The target is a DUF3572 domain-containing protein from Paracoccus: MTNPTETARDIADRLMLHVLGDPELLSSLMGRSGITPDQLRALVNGPDIHGFILDFVAESDDRVMQCADATGISAAEIGHAARLLNRRD

The starting binder is an antibody Fv, with heavy (HC) and light (LC) chains each numbered sequentially: VH: QVQLVQSGAEVKKPGASVKVSCKASGYTFNIPFLHWVRQAPGQGLEWMGRIAPRGRGNKYAPRLQDRVTMTRDTSTSTVYMELSSLRSEDTAVYYCARLIMLLDDEYWGQGTTVTVSS VL: DVVMTQSPLSLPVTLGQPASISCKSSQSFSEDEIGLFFHWFQQRPGQSPRRLIYKMSDRFSGVPDRFSGSGSGTDFTLKISRVEAEDVGVYYCMQQKQFPFTFGQGTRLEIK

Predicted starting complex, target first:
Amino acid sequence: MTNPTETARDIADRLMLHVLGDPELLSSLMGRSGITPDQLRALVNGPDIHGFILDFVAESDDRVMQCADATGISAAEIGHAARLLNRRD
Amino acid sequence: QVQLVQSGAEVKKPGASVKVSCKASGYTFNIPFLHWVRQAPGQGLEWMGRIAPRGRGNKYAPRLQDRVTMTRDTSTSTVYMELSSLRSEDTAVYYCARLIMLLDDEYWGQGTTVTVSS
Amino acid sequence: DVVMTQSPLSLPVTLGQPASISCKSSQSFSEDEIGLFFHWFQQRPGQSPRRLIYKMSDRFSGVPDRFSGSGSGTDFTLKISRVEAEDVGVYYCMQQKQFPFTFGQGTRLEIK
Repeated sequence: MTNPTETARDIADRLMLHVLGDPELLSSLMGRSGITPDQLRALVNGPDIHGFILDFVAESDDRVMQCADATGISAAEIGHAARLLNRRD
Repeated sequence: QVQLVQSGAEVKKPGASVKVSCKASGYTFNIPFLHWVRQAPGQGLEWMGRIAPRGRGNKYAPRLQDRVTMTRDTSTSTVYMELSSLRSEDTAVYYCARLIMLLDDEYWGQGTTVTVSS
Repeated sequence: DVVMTQSPLSLPVTLGQPASISCKSSQSFSEDEIGLFFHWFQQRPGQSPRRLIYKMSDRFSGVPDRFSGSGSGTDFTLKISRVEAEDVGVYYCMQQKQFPFTFGQGTRLEIK
């Protein structure tokens, strides 16, 4: 049985592979975040990638719908994963 | 470990079609983008297109887009590339490849030789 | 379409000597675009291609440190500091920024 946090991380991993496989999405990620390719590489190899990707995808309704359509992960699942893995300060 | 295994060699006549398969083994979830690249004898690599995870948003090289179709069968984790109206210039080795930017996530099939001759 | 033009197309090299392969694109790339979308591939005789550099300077896993990439704008270079027998093969540059994705013509590296 997979707990909700593991499910959210699996969703984030699938979205990460989709974003990194699509030059338009990857360009948008870089433009929105302002990080360098080296910084993104470090991020994808660490624990912070899941929240990072989910925040990027969930940032706009158009992006959520595009990613949901492409991956088969529902908009509701994406939104829930983003809320679950977001940090609160 | 992900492995991409392609269907066997094909010999076709001009005007026929060929359908090459690429099966992902060792994979635990849906195949992400998968690319098809071909290489004519003694020639370089030519990108043919990519198939999206659910078949929506496929991209084909403009030179081939009237003749190429890429599909997937999620139940068998298999992707297909079909090239119609074959010509002798389509003689090549056809590769499927998983190419993800920024990651050590790259896998190539073993290649499928397609020979078009009269 | 972005045209990738390699030179030389044939590169005979003495073992232990350096090798340099040039790739020019018909379109300029920013530093971040190069870091994301520009790649070098190696194809050894009888094998599938493999990625050496998945951005200008970073090596793919298992790639020896004698391989390095550099470049800016439209001009890119793959260097091998000391060629070994296992380096025989054809080398391709590739851009993955704009559809259709495109490869250079290839550079055949051979030992003299």

Every structure and outcome here comes from computation, and none from an experiment.

Is LC F37Q, in CDR-L1, likely to make the binder stickier toward the target?

Prediction: No, likely far less sticky. LC F37 rests against target P23 and L26, and with glutamine there the complex has no reliable modelled arrangement. A polar amide is probably a poor substitute for a ring on this nonpolar patch. The starting design remains our baseline.

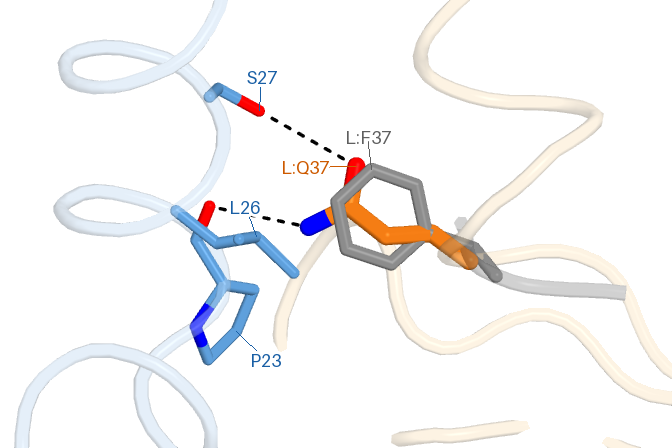
LC F37Q is shown with the old side chain in gray, the new in orange, and target P23, L26 and S27 in blue. These views use one predicted model apiece and draw its polar contacts as dashes; some don't hold up in repeat predictions, and the text doesn't count them.

Are LC D58E in CDR-L2 and LC K97I in CDR-L3, together, likely to be harmful to binding?

Prediction: Yes, likely very harmful. LC D58 sits near the like charge of target D38, and LC K97 only grazes target P23. The candidate cannot be placed with confidence, and these modest contacts explain neither the loss nor which mutation causes it. Both are dropped.

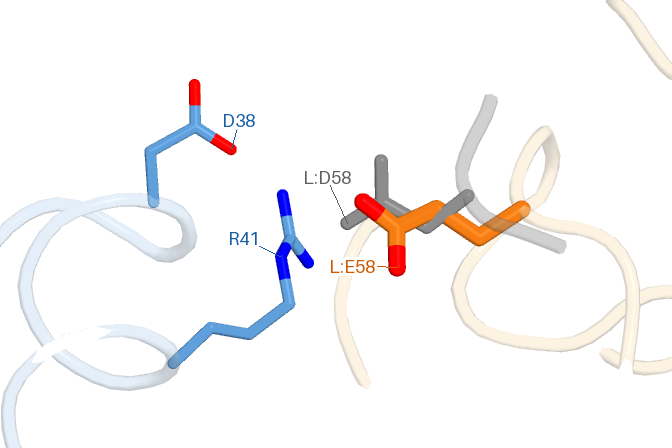
LC D58E is shown with target D38 and R41.

How would you describe the impact of LC F37A on binding?

Prediction: Strongly negative, most likely. Again no dependable binding geometry emerges. Alanine is nonpolar but presumably too small to cover target P23 and L26, so size seems to matter here too. Phenylalanine stays.

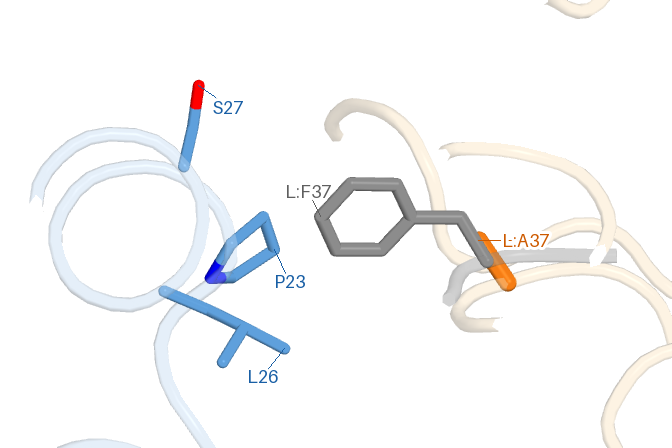
LC F37A appears beside target P23, L26 and S27.

How does HC M101R, in CDR-H3, look for binding?

Prediction: Poor; binding is expected to deteriorate. Methionine lies across target L20, G21, P23 and L26, and its backbone hydrogen-bonds to that of L20. Arginine loses this bond and merely brushes L20 and L26, perhaps because its charge suits this greasy surface badly. The baseline stands.

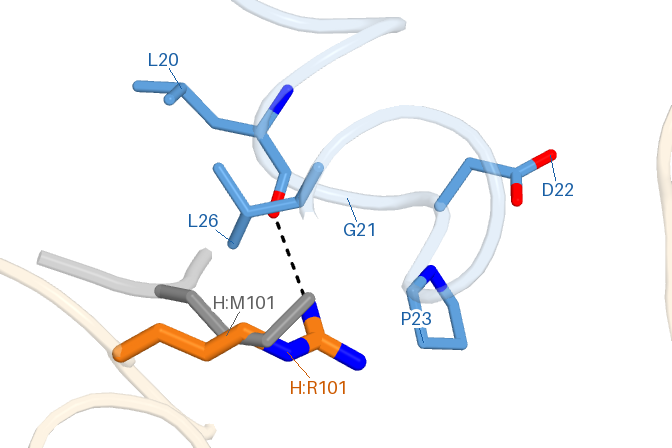
HC M101R is drawn with target L20, G21, D22, P23 and L26.

Could LC F37Y cost the binder some of its grip on the target?

Prediction: No, the modelled grip stays about as before. Tyrosine keeps the ring against target P23 and L26 and adds hydrogen bonds to the P23 and S27 backbones and the S27 side chain. Meanwhile, LC L36 loses target M30. The ring appears to be what matters, and with no net gain we keep phenylalanine.

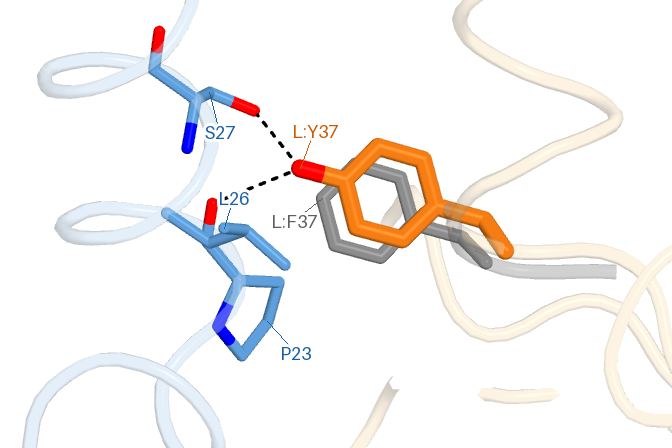
LC F37Y is shown with target P23, L26 and S27.

Is HC L102Y, in CDR-H3, likely to make the binder stickier?

Prediction: No, likely less sticky. Leucine touches target L40, and its backbone hydrogen-bonds to target R41. Tyrosine touches both but loses the bond. Elsewhere, HC P32 reaches target L17 and HC R50 forms a salt bridge with target D22, while HC R54 leaves target A70. The bulkier ring may shift the fit, and it is not kept.

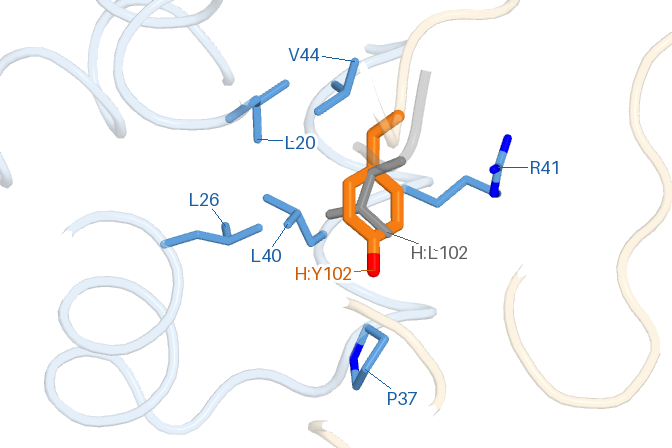
HC L102Y appears among target L20, L26, P37, L40, R41 and V44.

Is LC Q96M, in CDR-L3, likely to be harmful to binding?

Prediction: No, likely beneficial. Glutamine and methionine alike only skim target P23, so direct contact does not explain the gain. HC R54 acquires a backbone hydrogen bond with target A70, while HC L102 loses its bond to target R41 and LC L36 loses target M30. Methionine may help indirectly, by settling the loops. This candidate becomes the baseline.

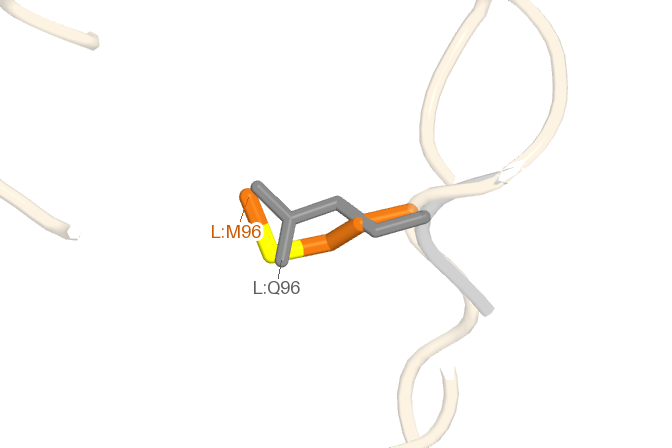
LC Q96M is shown with no target residue near enough to draw.

How would you describe the joint impact of HC I100W in CDR-H3 and LC K55Y in CDR-L2?

Prediction: Strongly negative, most likely. Tryptophan retains isoleucine's contacts with target L17 and L20 and adds G21, but tyrosine gives up lysine's salt bridge to target D38 and finds no lasting partner. HC R54 also loses target A70. The missing charge pair, the added bulk or both could be responsible, and neither mutation is kept.

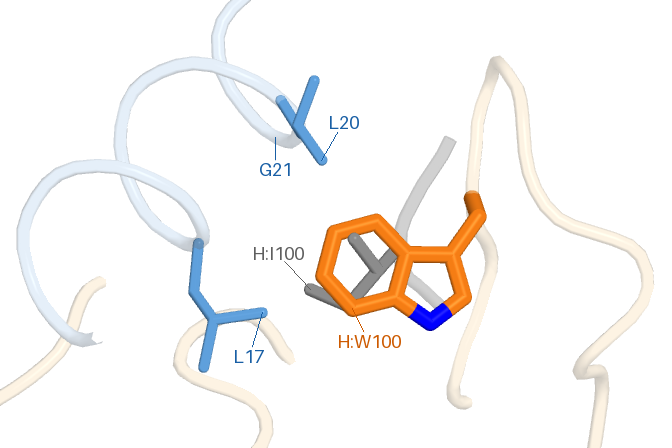
HC I100W is drawn with target L17, L20 and G21.

How does HC I100L with HC L102V look for binding?

Prediction: Poor; computed binding deteriorates. HC L100 only grazes target L17 and L20, where isoleucine sits snugly. HC V102 keeps target L40 and adds L26 and R41, but between them HC M101 loses its packing against target L20 and G21. Reshaping both neighbors may unseat the methionine. The baseline is unchanged.

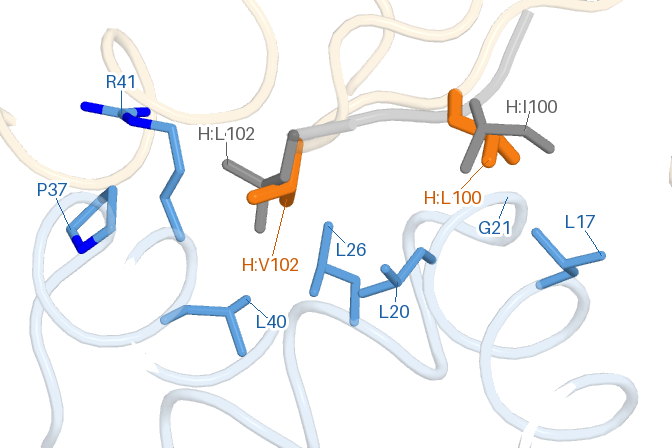
HC L102V and I100L appear with target L17, L20, G21, L26, P37, L40 and R41.

Could HC M101V cost the binder some of its grip?

Prediction: Yes, the modelled grip loosens. Valine holds on to target L20 but loses the backbone hydrogen bond, along with target G21, P23 and L26. A short, branched side chain apparently lacks the reach, even though it is nonpolar. Methionine stays.

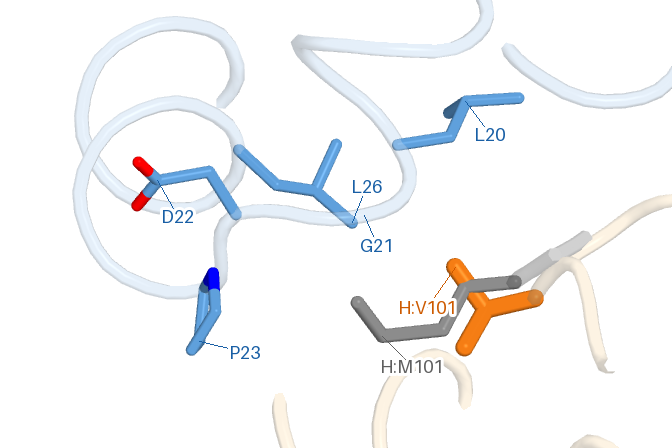
HC M101V is shown with target L20, G21, D22, P23 and L26.

Are HC R54H, in CDR-H2, and HC I100L together likely to make the binder stickier?

Prediction: Yes, likely stickier. Histidine preserves arginine's backbone bond with target A70 and its packing against A70, T71 and G72. Leucine keeps target L20 but loses L17. The gains lie elsewhere: HC N30 meets target R14, and HC L102 reaches target L20 and regains its bond to R41. This suggests a better overall fit, though we cannot credit either mutation alone. Both enter the baseline.

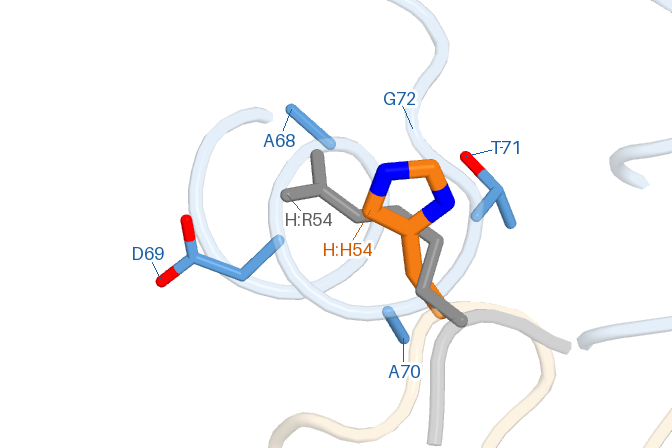
HC R54H is drawn beside target A68, D69, A70, T71 and G72.

Is HC M101W likely to be harmful to binding?

Prediction: Yes, likely very harmful. Tryptophan lies against target L20, G21 and L26, but methionine's backbone bond to L20 and its contacts with D22 and P23 disappear. Neighboring HC L102 also loses target L20 and P37. The rigid ring probably cannot settle where a flexible chain does, and it is set aside.

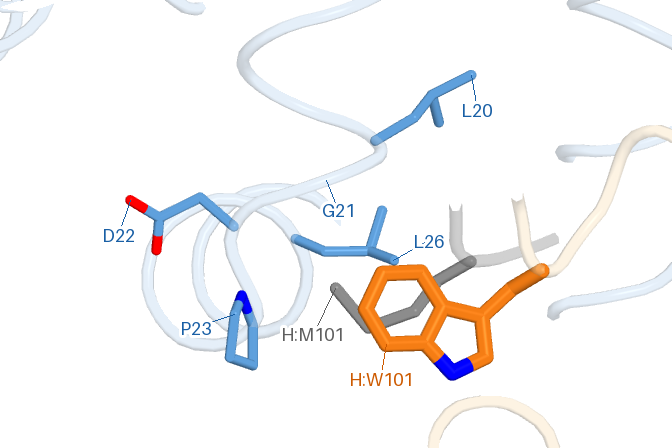
HC M101W appears with target L20, G21, D22, P23 and L26.

How would you describe the impact of HC L102Y combined with LC F37M?

Prediction: Strongly negative, most likely. Tyrosine keeps target L20 and the bond to R41, but trades packing against P37, L40 and R41 for V44. LC M37 holds target L26 and loses P23, and HC M101 loses its bond to target L20. Given the earlier candidates at these positions, both mutations plausibly contribute. Neither is carried forward.

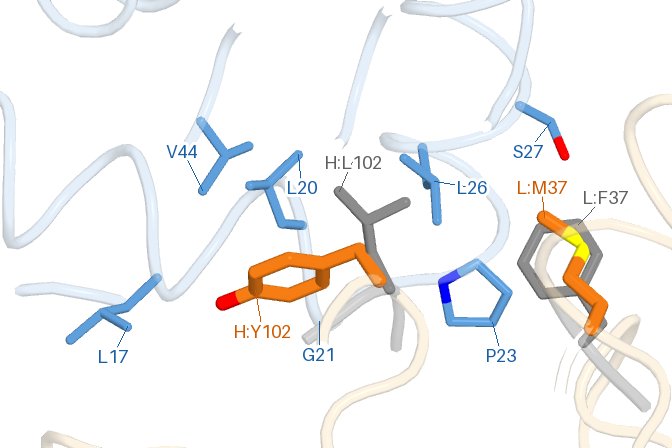
HC L102Y and LC F37M are shown with target L17, L20, G21, P23, L26, S27 and V44.

How does LC L36A, in CDR-L1, look for binding?

Prediction: Unremarkable, with binding expected to be about unchanged. Alanine gives up target L26 and P37 and touches M30 instead. Other residues may compensate, as HC L100 gains target L17, HC L102 gains target L26 and LC F37 gains target M30. The baseline keeps leucine.

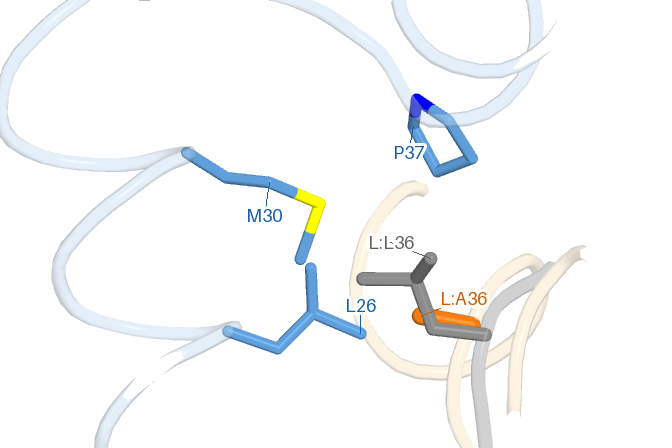
LC L36A is drawn with target L26, M30 and P37.

Could HC G57D, in CDR-H2, cost the binder some of its grip?

Prediction: No, the computed grip stays much as before. Glycine has no consistent target contact, whereas aspartate comes near the like charge of target D22, and HC N30 loses target R14. Water or HC R50 may soften the repulsion. The mutation is not adopted.

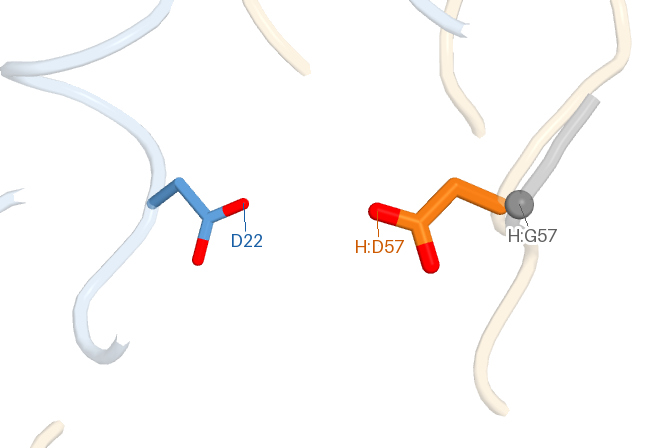
HC G57D appears near target D22.

Is HC N30T, in CDR-H1, together with HC G57D likely to make the binder stickier?

Prediction: No, likely unchanged. Threonine keeps asparagine's contact with target R14 and adds a hydrogen bond to it, while HC P32 gains target L17. HC D57 again sits near target D22. The new bond may simply replace one with water, and neither mutation is kept.

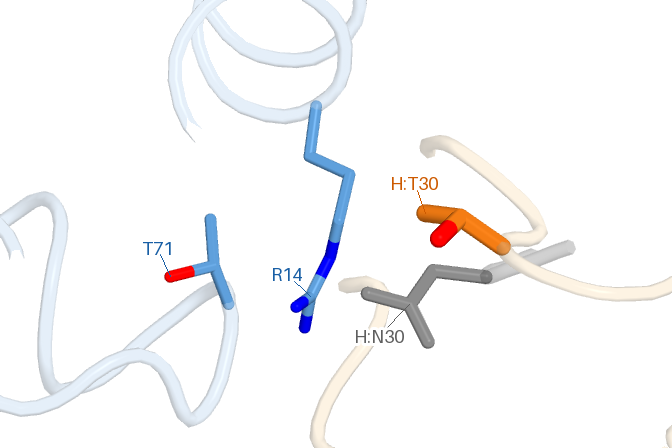
HC N30T is shown with target R14 and T71.

The best design overall carries LC Q96M, HC R54H and HC I100L, and is predicted to bind far better than the starting design, with a confidently modelled interface: VH: QVQLVQSGAEVKKPGASVKVSCKASGYTFNIPFLHWVRQAPGQGLEWMGRIAPHGRGNKYAPRLQDRVTMTRDTSTSTVYMELSSLRSEDTAVYYCARLLMLLDDEYWGQGTTVTVSS VL: DVVMTQSPLSLPVTLGQPASISCKSSQSFSEDEIGLFFHWFQQRPGQSPRRLIYKMSDRFSGVPDRFSGSGSGTDFTLKISRVEAEDVGVYYCMQMKQFPFTFGQGTRLEIK

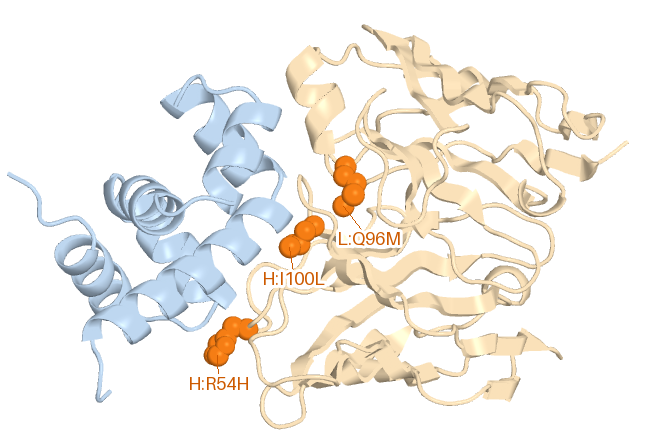
The whole final complex shows the target in pale blue, the binder in pale orange, and the side chains that differ from the start as orange spheres.

So what does this target want from a binder? The predictions favor medium-sized nonpolar side chains at HC 100 to 103, covering the surface around target L20, L26, L40 and V44. Flexible methionine at HC 101 outperforms arginine, valine and tryptophan, all of which lose the backbone bond to target L20. Leucine is preferred at HC 102, and LC 37 favors an aromatic ring, phenylalanine or tyrosine, over target P23 and L26.

Around that core, the predictions favor methionine at LC 96 and the pairing of HC H54 with HC L100. The salt bridge from LC K55 to target D38 seems worth keeping, though it is never tested alone, while LC 36, HC 30 and HC 57 tolerate the changes tried. The predictions argue against bulky rings at HC 100 to 102, against removing the ring at LC 37, and against assuming that an extra hydrogen bond means tighter binding.